Q: An arginine sits on a loop of this target, near two phenylalanines and the face of a helix. The protein is a plasmid stabilization system protein from Lentilactobacillus, and the binder is a nanobody, numbered sequentially along its chain.

Target: MDPYELSFSNDFQISLKQTIAIWESIGIDAGKIQTFVSDINTAVASLKIFPNRFANVDEKYRIPVPTKQIIIGDHYAILYRVKEATHTVEIGPTYNLKQMGITF

Starting binder: ELQLVESGGGLVQAGGSLTVSCAASGDISSLSWMGWSRQAPGKERELVAEIYRSGKTRYADTVKGRFTISRDNAKNTLYLQMNSLKPEDTAMYYCAAILISGTVSNFHWGQGTQVTVSG

Computed backbone of the complex, before any changes:
């Protein structure tokens, strides 16, 4: 089994920073924020193997490129793409599942 | 170095049950992710079950409702309970884990245990 390499997009970094900033501004506990970041790190690492195990969401979100999601906790997901030609998983934005529209 | 050794495979009749085990050489309580994959002859390897440190689990559609993943941190062992077995479940079963160290994630496989389901 040959693990995929991860590629972190600018969208990933921006969206994660924005989410954390919002949580801090409304007083979310630091331990809860740390758990969220840890969950993201684990989920993203797990995509190095069997990244095609989750369903496509590109039609659902009207994204013009094949795109998948991995759920984080109860309310968030990360979009990602499997690039077979380069054996790479491109990690996209973190988003709230109830959010209107998402671009990637 | 983390080592994973599977055991408990064997021959079972269709409709029967079997538990396979994965013994780890070290403490598994800090591992973020563990899972079971399988490879049937002439098929690609597939992930059939995964479990997170939180206890959250996910199953492939082909085994959902029949297979249960669990781990016992005190025994440093991951389990896969397989019920209502079918000939299609015949495969080599592999344990896996991800060890995260700082910004690096290391992936480990065992050598596998054979499960053969006779019709």
């Amino acid at each position: 089994m040959d693990p995929y390499e991860l590629s972190f997009s600018n969208d990933f970094q921006i969206s994660l920073k924005q989410t954390i900033a919002i949580w801090e501004s409304i007083g979310i506990d630091a331990g809860k924020i740390q758990t969220f970041v840890s969950d993201i790190n684990t989920a993203v690492a797990s995509l190095k193997i069997f990244p095609n195990r989750f369903a496509n969401v590109d039609e659902k979100y009207r994204i013009p490129v094949p795109t998948k999601q991995i759920i984080i906790g109860d309310h968030y997901a990360i979009l990602y793409r499997v690039k077979e030609a380069t054996h790479t998983v491109e990690i996209g934005p973190t988003y709230n599942l109830k959010q209107m529209g998402i671009t990637f | 170095e983390l080592q994973l050794v599977e055991s408990g495979g064997g021959l079972v009749q269709a409709g029967g049950s079997l538990t396979v085990s994965c013994a780890a050489s070290g403490d598994i309580s800090s591992l973020s992710w563990m899972g079971w994959s399988r490879q049937a002859p002439g098929k690609e390897r597939e992930l059939v079950a995964e479990i997170y440190r939180s206890g959250k689990t996910r199953y492939a559609d082909t085994v959902k409702g029949r297979f249960t993943i669990s781990r016992d941190n005190a025994k440093n062992t991951l389990y896969l309970q397989m019920n209502s077995l079918k000939p299609e479940d015949t495969a080599m079963y592999y344990c896996a884990a991800i060890l995260i160290s700082g910004t690096v994630s290391n992936f480990h496989w065992g050598q596998g245990t054979q499960v053969t389901v006779s019709g």

How do they meet?

A: All structures and binding effects here are computed, not measured. The binder's CDR2 faces that arginine, Arg53. CDR1 and CDR3 lie against the target helix around Thr42 and Ala45, and framework residues cover target Met1 and Phe50.

Q: Is S32N+T57I an upgrade over the starting binder?

A: Yes, a predicted upgrade, and it becomes the baseline. In CDR1, Asn32 keeps serine's contact with target Thr42 and adds a hydrogen bond to it. Position 57 in CDR2 has no steady contact either way, but neighbouring Lys56 gains a hydrogen bond to the backbone of target Ile71. Neither change can be credited alone.

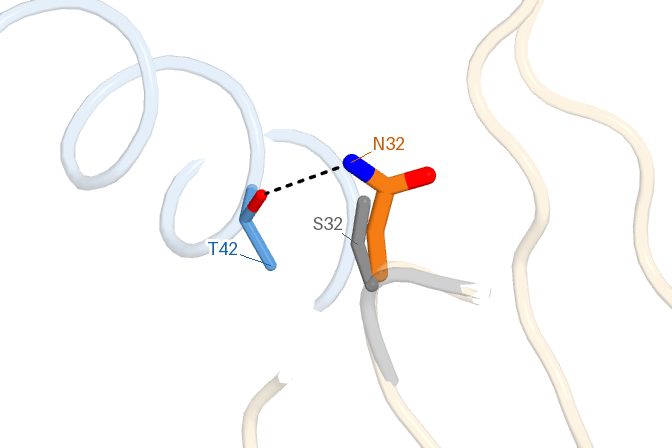
S32N beside target Thr42, with the old side chain gray, the new one orange and the target blue. Only one of the repeated predictions is pictured each time, with dashes for its possible hydrogen bonds; the text goes by what most predictions agree on, which may be fewer bonds.

Q: Is I98Q harmful or helpful?

A: Very harmful, by prediction. Ile98 in CDR3 rests on target Ala45, Ser46 and Ile49. Glutamine keeps only Ala45, hydrogen-bonding to its backbone, which seems a poor trade for nonpolar packing.

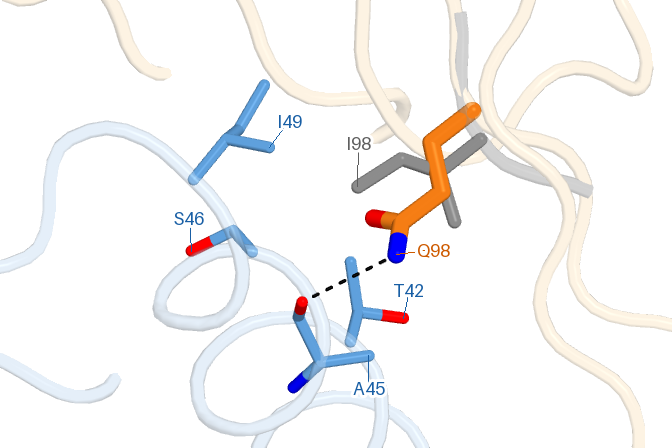
I98Q with target Ala45, Ser46 and Ile49.

Q: How does E50Y look for binding?

A: Poor; modelled binding deteriorates sharply. Glu50 in CDR2 forms a salt bridge with target Arg53, whereas tyrosine only grazes Arg53 and Phe54. Losing the charge pair is the likely cost.

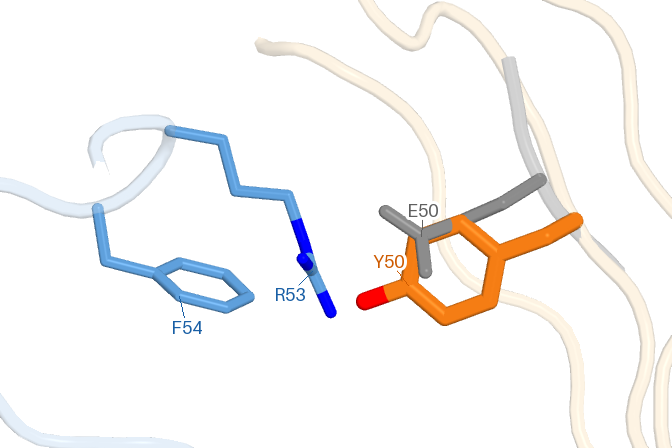
E50Y with target Arg53 and Phe54.

Q: If the binder carries N32G+R58K, does binding get stronger?

A: No, it is predicted to weaken greatly. Gly32 loses the hydrogen bond and most contact with target Thr42. In CDR2, Lys58 leaves target Arg53, stays on Phe54 and bonds to the Ile71 backbone, which binder Lys56 releases. The two effects can't be separated.

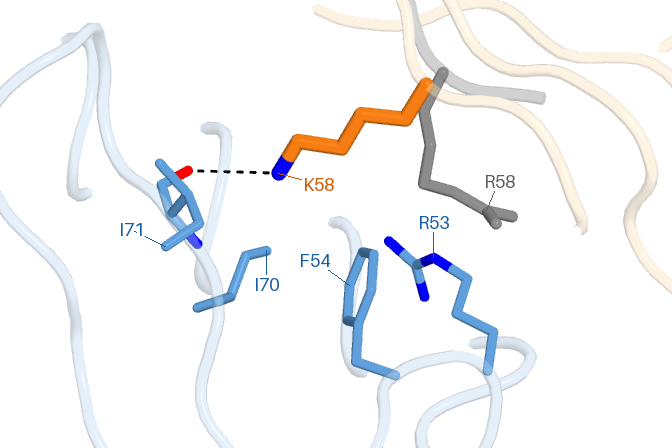
R58K with target Arg53, Phe54 and Ile71.

Q: Which describes W33L+E50Q: a stronger binder than the baseline, or a weaker one?

A: A far weaker one, as computed. Trp33 in CDR1 covers target Ser46 and Ile49, while leucine meets Thr42 instead. Gln50 is nearly glutamate's shape but, being neutral, cannot keep the salt bridge.

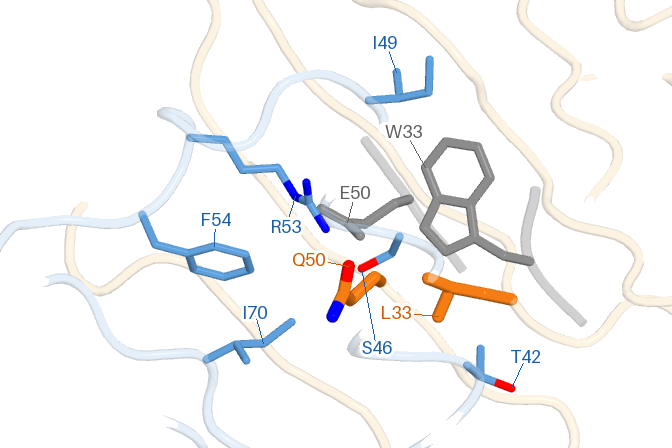
W33L+E50Q with target Thr42, Ser46, Ile49 and Arg53.

Q: Is E50K an upgrade?

A: No, a steep predicted downgrade. The binder can't be placed reliably, so its new contacts are unknown. Presumably lysine repels target Arg53, which glutamate attracts.

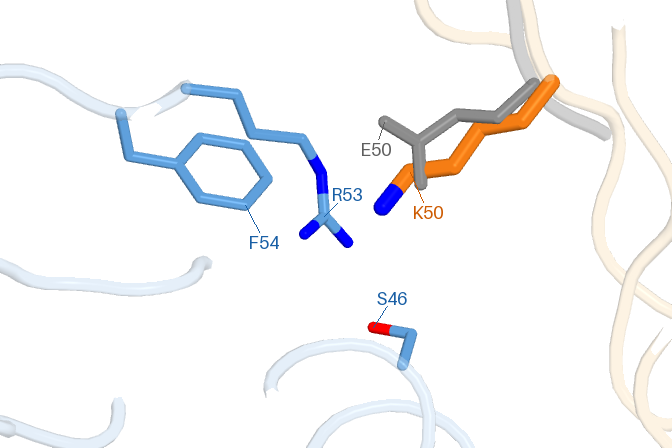
E50K laid onto the baseline's pose, with target Ser46, Arg53 and Phe54.

Q: Is Y52R+R58L harmful or helpful?

A: Neither, the prediction suggests, so the baseline stays. In CDR2, Arg52 keeps tyrosine's contact with target Thr42, reaches Ile70 and bonds to the Ile71 backbone. Leu58 retains target Phe54 and removes a like charge near Arg53. Losses elsewhere, including binder Ile98's contact with target Ala45, may offset these gains.

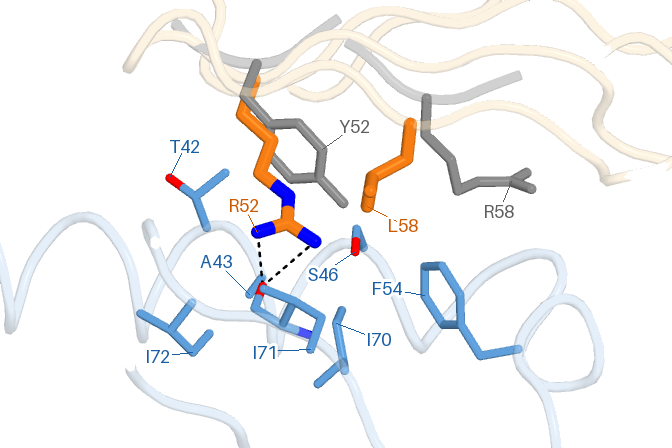
Y52R+R58L with target Thr42, Phe54, Ile70 and Ile71.

Q: How does N32R+I100R look?

A: Poor, with a large drop in expected binding. Arg32 hydrogen-bonds to target Ser38 instead of Thr42. Ile100 in CDR3 lies against target Asn41, Thr42 and Ala45, but arginine there finds no lasting partner.

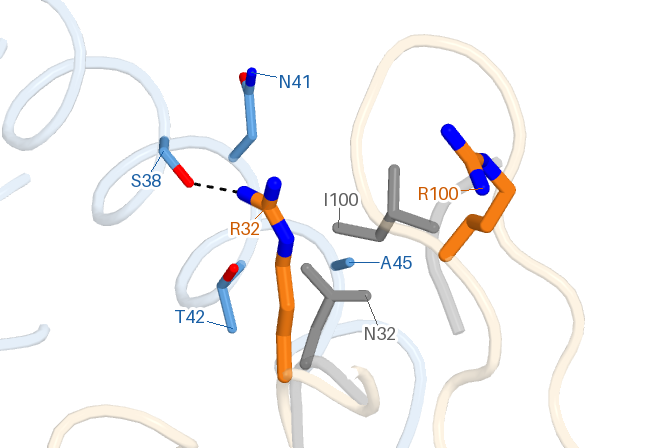
N32R+I100R with target Ser38, Asn41, Thr42 and Ala45.

Q: With I100R alone, does binding get stronger?

A: No, predicted binding falls steeply with this change by itself. Arg100 merely brushes target Asn41 and Ala45, suggesting that this stretch of helix suits a compact nonpolar side chain better than a long charged one.

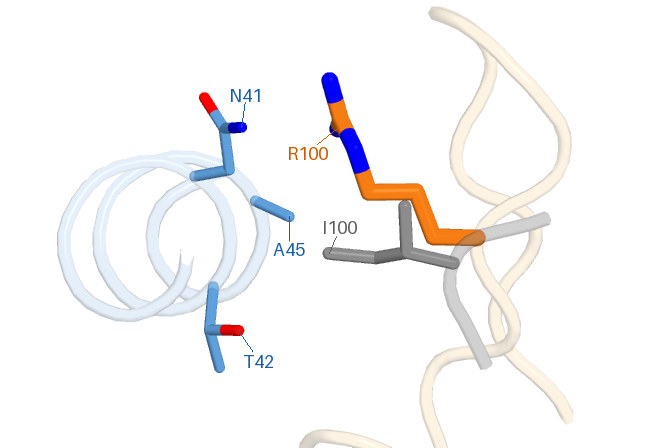
I100R with target Asn41, Thr42 and Ala45.

Q: Is the R58V variant a stronger binder or a weaker one?

A: Neither; it is modelled as about equivalent, and the baseline stands. Valine gives up arginine's packing against target Arg53 and most of Phe54, but also removes the like charge. The effects may cancel, or both may be small.

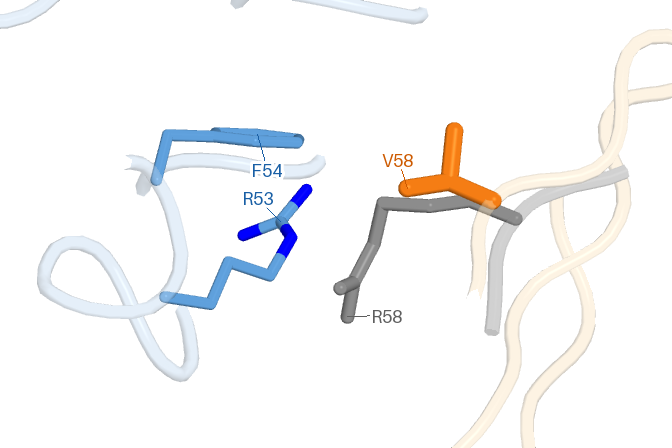
R58V with target Arg53 and Phe54.

Q: Is W33L by itself an upgrade?

A: No, a predicted downgrade. Leucine again trades target Ser46 and Ile49 for Thr42, and framework contacts with target Met1 and Phe50 thin out. Tryptophan's broad ring probably helps seat the binder. The drop is smaller than with W33L+E50Q, implying that E50Q carries its own cost.

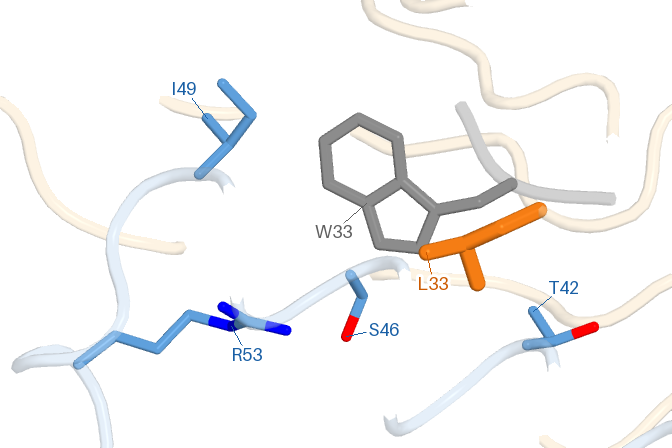
W33L with target Thr42, Ser46 and Ile49.

Q: Is Y52D harmful or helpful?

A: Harmful, in the model. Tyrosine's packing against target Thr42 disappears, and aspartate sits near target Asp39, where the negative charges probably repel.

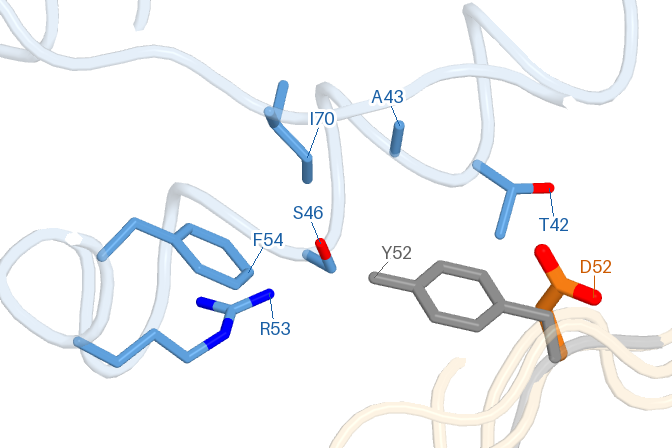
Y52D with target Thr42, Ala43 and Ser46.

Q: How does S105W look for binding?

A: Unremarkable, with predicted binding about unchanged, so it isn't kept. Ser105 in CDR3 hardly reaches target Ala45. Tryptophan spreads over target Leu6, Asn41, Val44, Ala45 and Lys48, and hydrogen-bonds to Asn41. However, binder Asn32 loses its hydrogen bond and Ile100 leaves target Ala45, so the added contact may just replace existing contact.

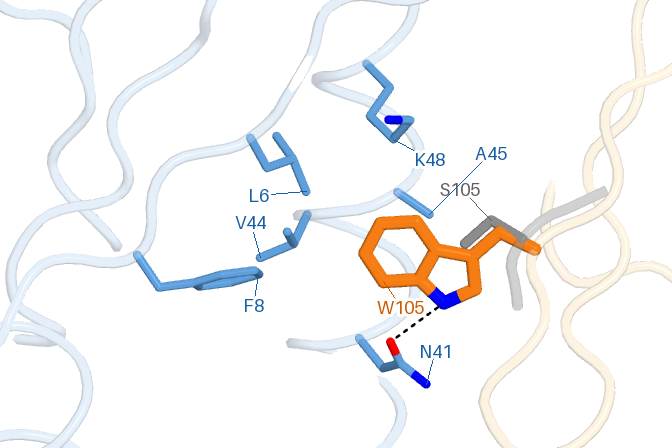
S105W with target Leu6, Asn41, Val44, Ala45 and Lys48.

Q: If the binder carries S105F+F107W, does binding get stronger?

A: No, it is expected to weaken. Phe105 gains packing against target Pro3, Ala45 and Lys48. Nearby in CDR3, Trp107 keeps target Pro3 and Ile49 but swaps Lys48 for Met1. Binder Ile100 and Trp109 lose target Thr42 and Ile49 respectively, so the combined bulk may displace neighbours.

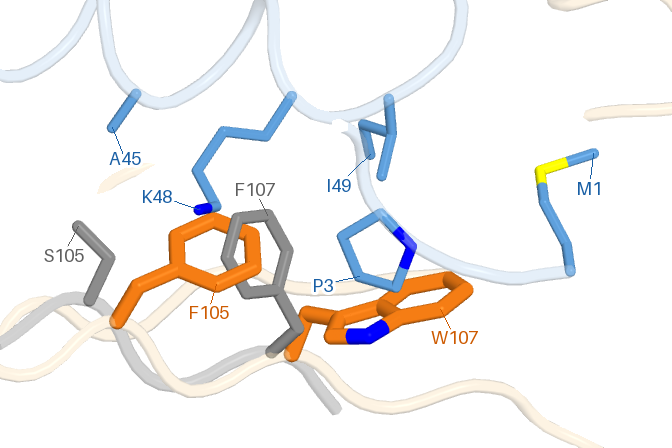
S105F+F107W with target Met1, Pro3, Ala45, Lys48 and Ile49.

Q: Which describes W33T+R58I: stronger or weaker?

A: Much weaker, by prediction, with no dependable arrangement to read contacts from. Since binder position 58 tolerates valine and position 33 suffers with leucine, losing the tryptophan is the likelier cause.

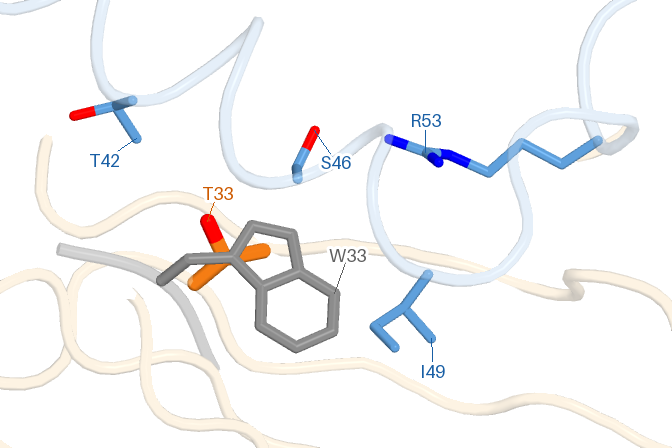
W33T with target Thr42, Ser46 and Ile49.

Q: Is K56L an upgrade over the baseline?

A: Yes, a predicted upgrade, and it is kept. In CDR2, lysine's hydrogen bond to the target Ile71 backbone gives way to leucine packing against Ile72, a plausible nonpolar match on that strand. Binder Trp33 also gains target Thr42, and binder Tyr52 gains target Asp39 and Ala43. Some contacts go, including binder Asn32's hydrogen bond.

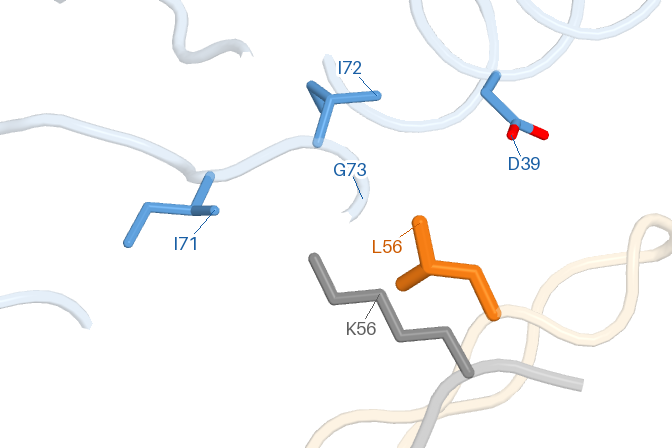
K56L with target Asp39, Ile71, Ile72 and Gly73.

Q: Which variant ranks highest overall?

A: S32N+K56L+T57I, predicted to bind far better than the start.

Its sequence: ELQLVESGGGLVQAGGSLTVSCAASGDISSLNWMGWSRQAPGKERELVAEIYRSGLIRYADTVKGRFTISRDNAKNTLYLQMNSLKPEDTAMYYCAAILISGTVSNFHWGQGTQVTVSG

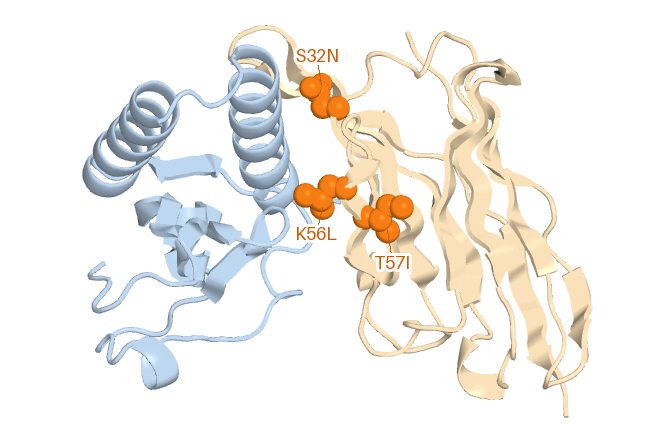
The whole final complex, target pale blue and binder pale orange, with the side chains of S32N+K56L+T57I as orange spheres.

Q: What does this target want from a binder?

A: The predictions favor a negative charge at binder position 50, paired with target Arg53, and nonpolar cover along the target helix from a broad Trp33 and branched Ile98 and Ile100. They also favor leucine at 56 against target Ile72, and Asn32 with Ile57 as a pair. Binder Phe107 and Trp109 supply aromatic contact around target Ile49.

Binder position 58 accepts valine, and 105 accepts tryptophan, without predicted gain. The predictions argue against removing or reversing the charge at 50, shrinking 33, putting polar or charged side chains at 98 or 100, placing an acid at 52 near target Asp39, and enlarging 105 and 107 together.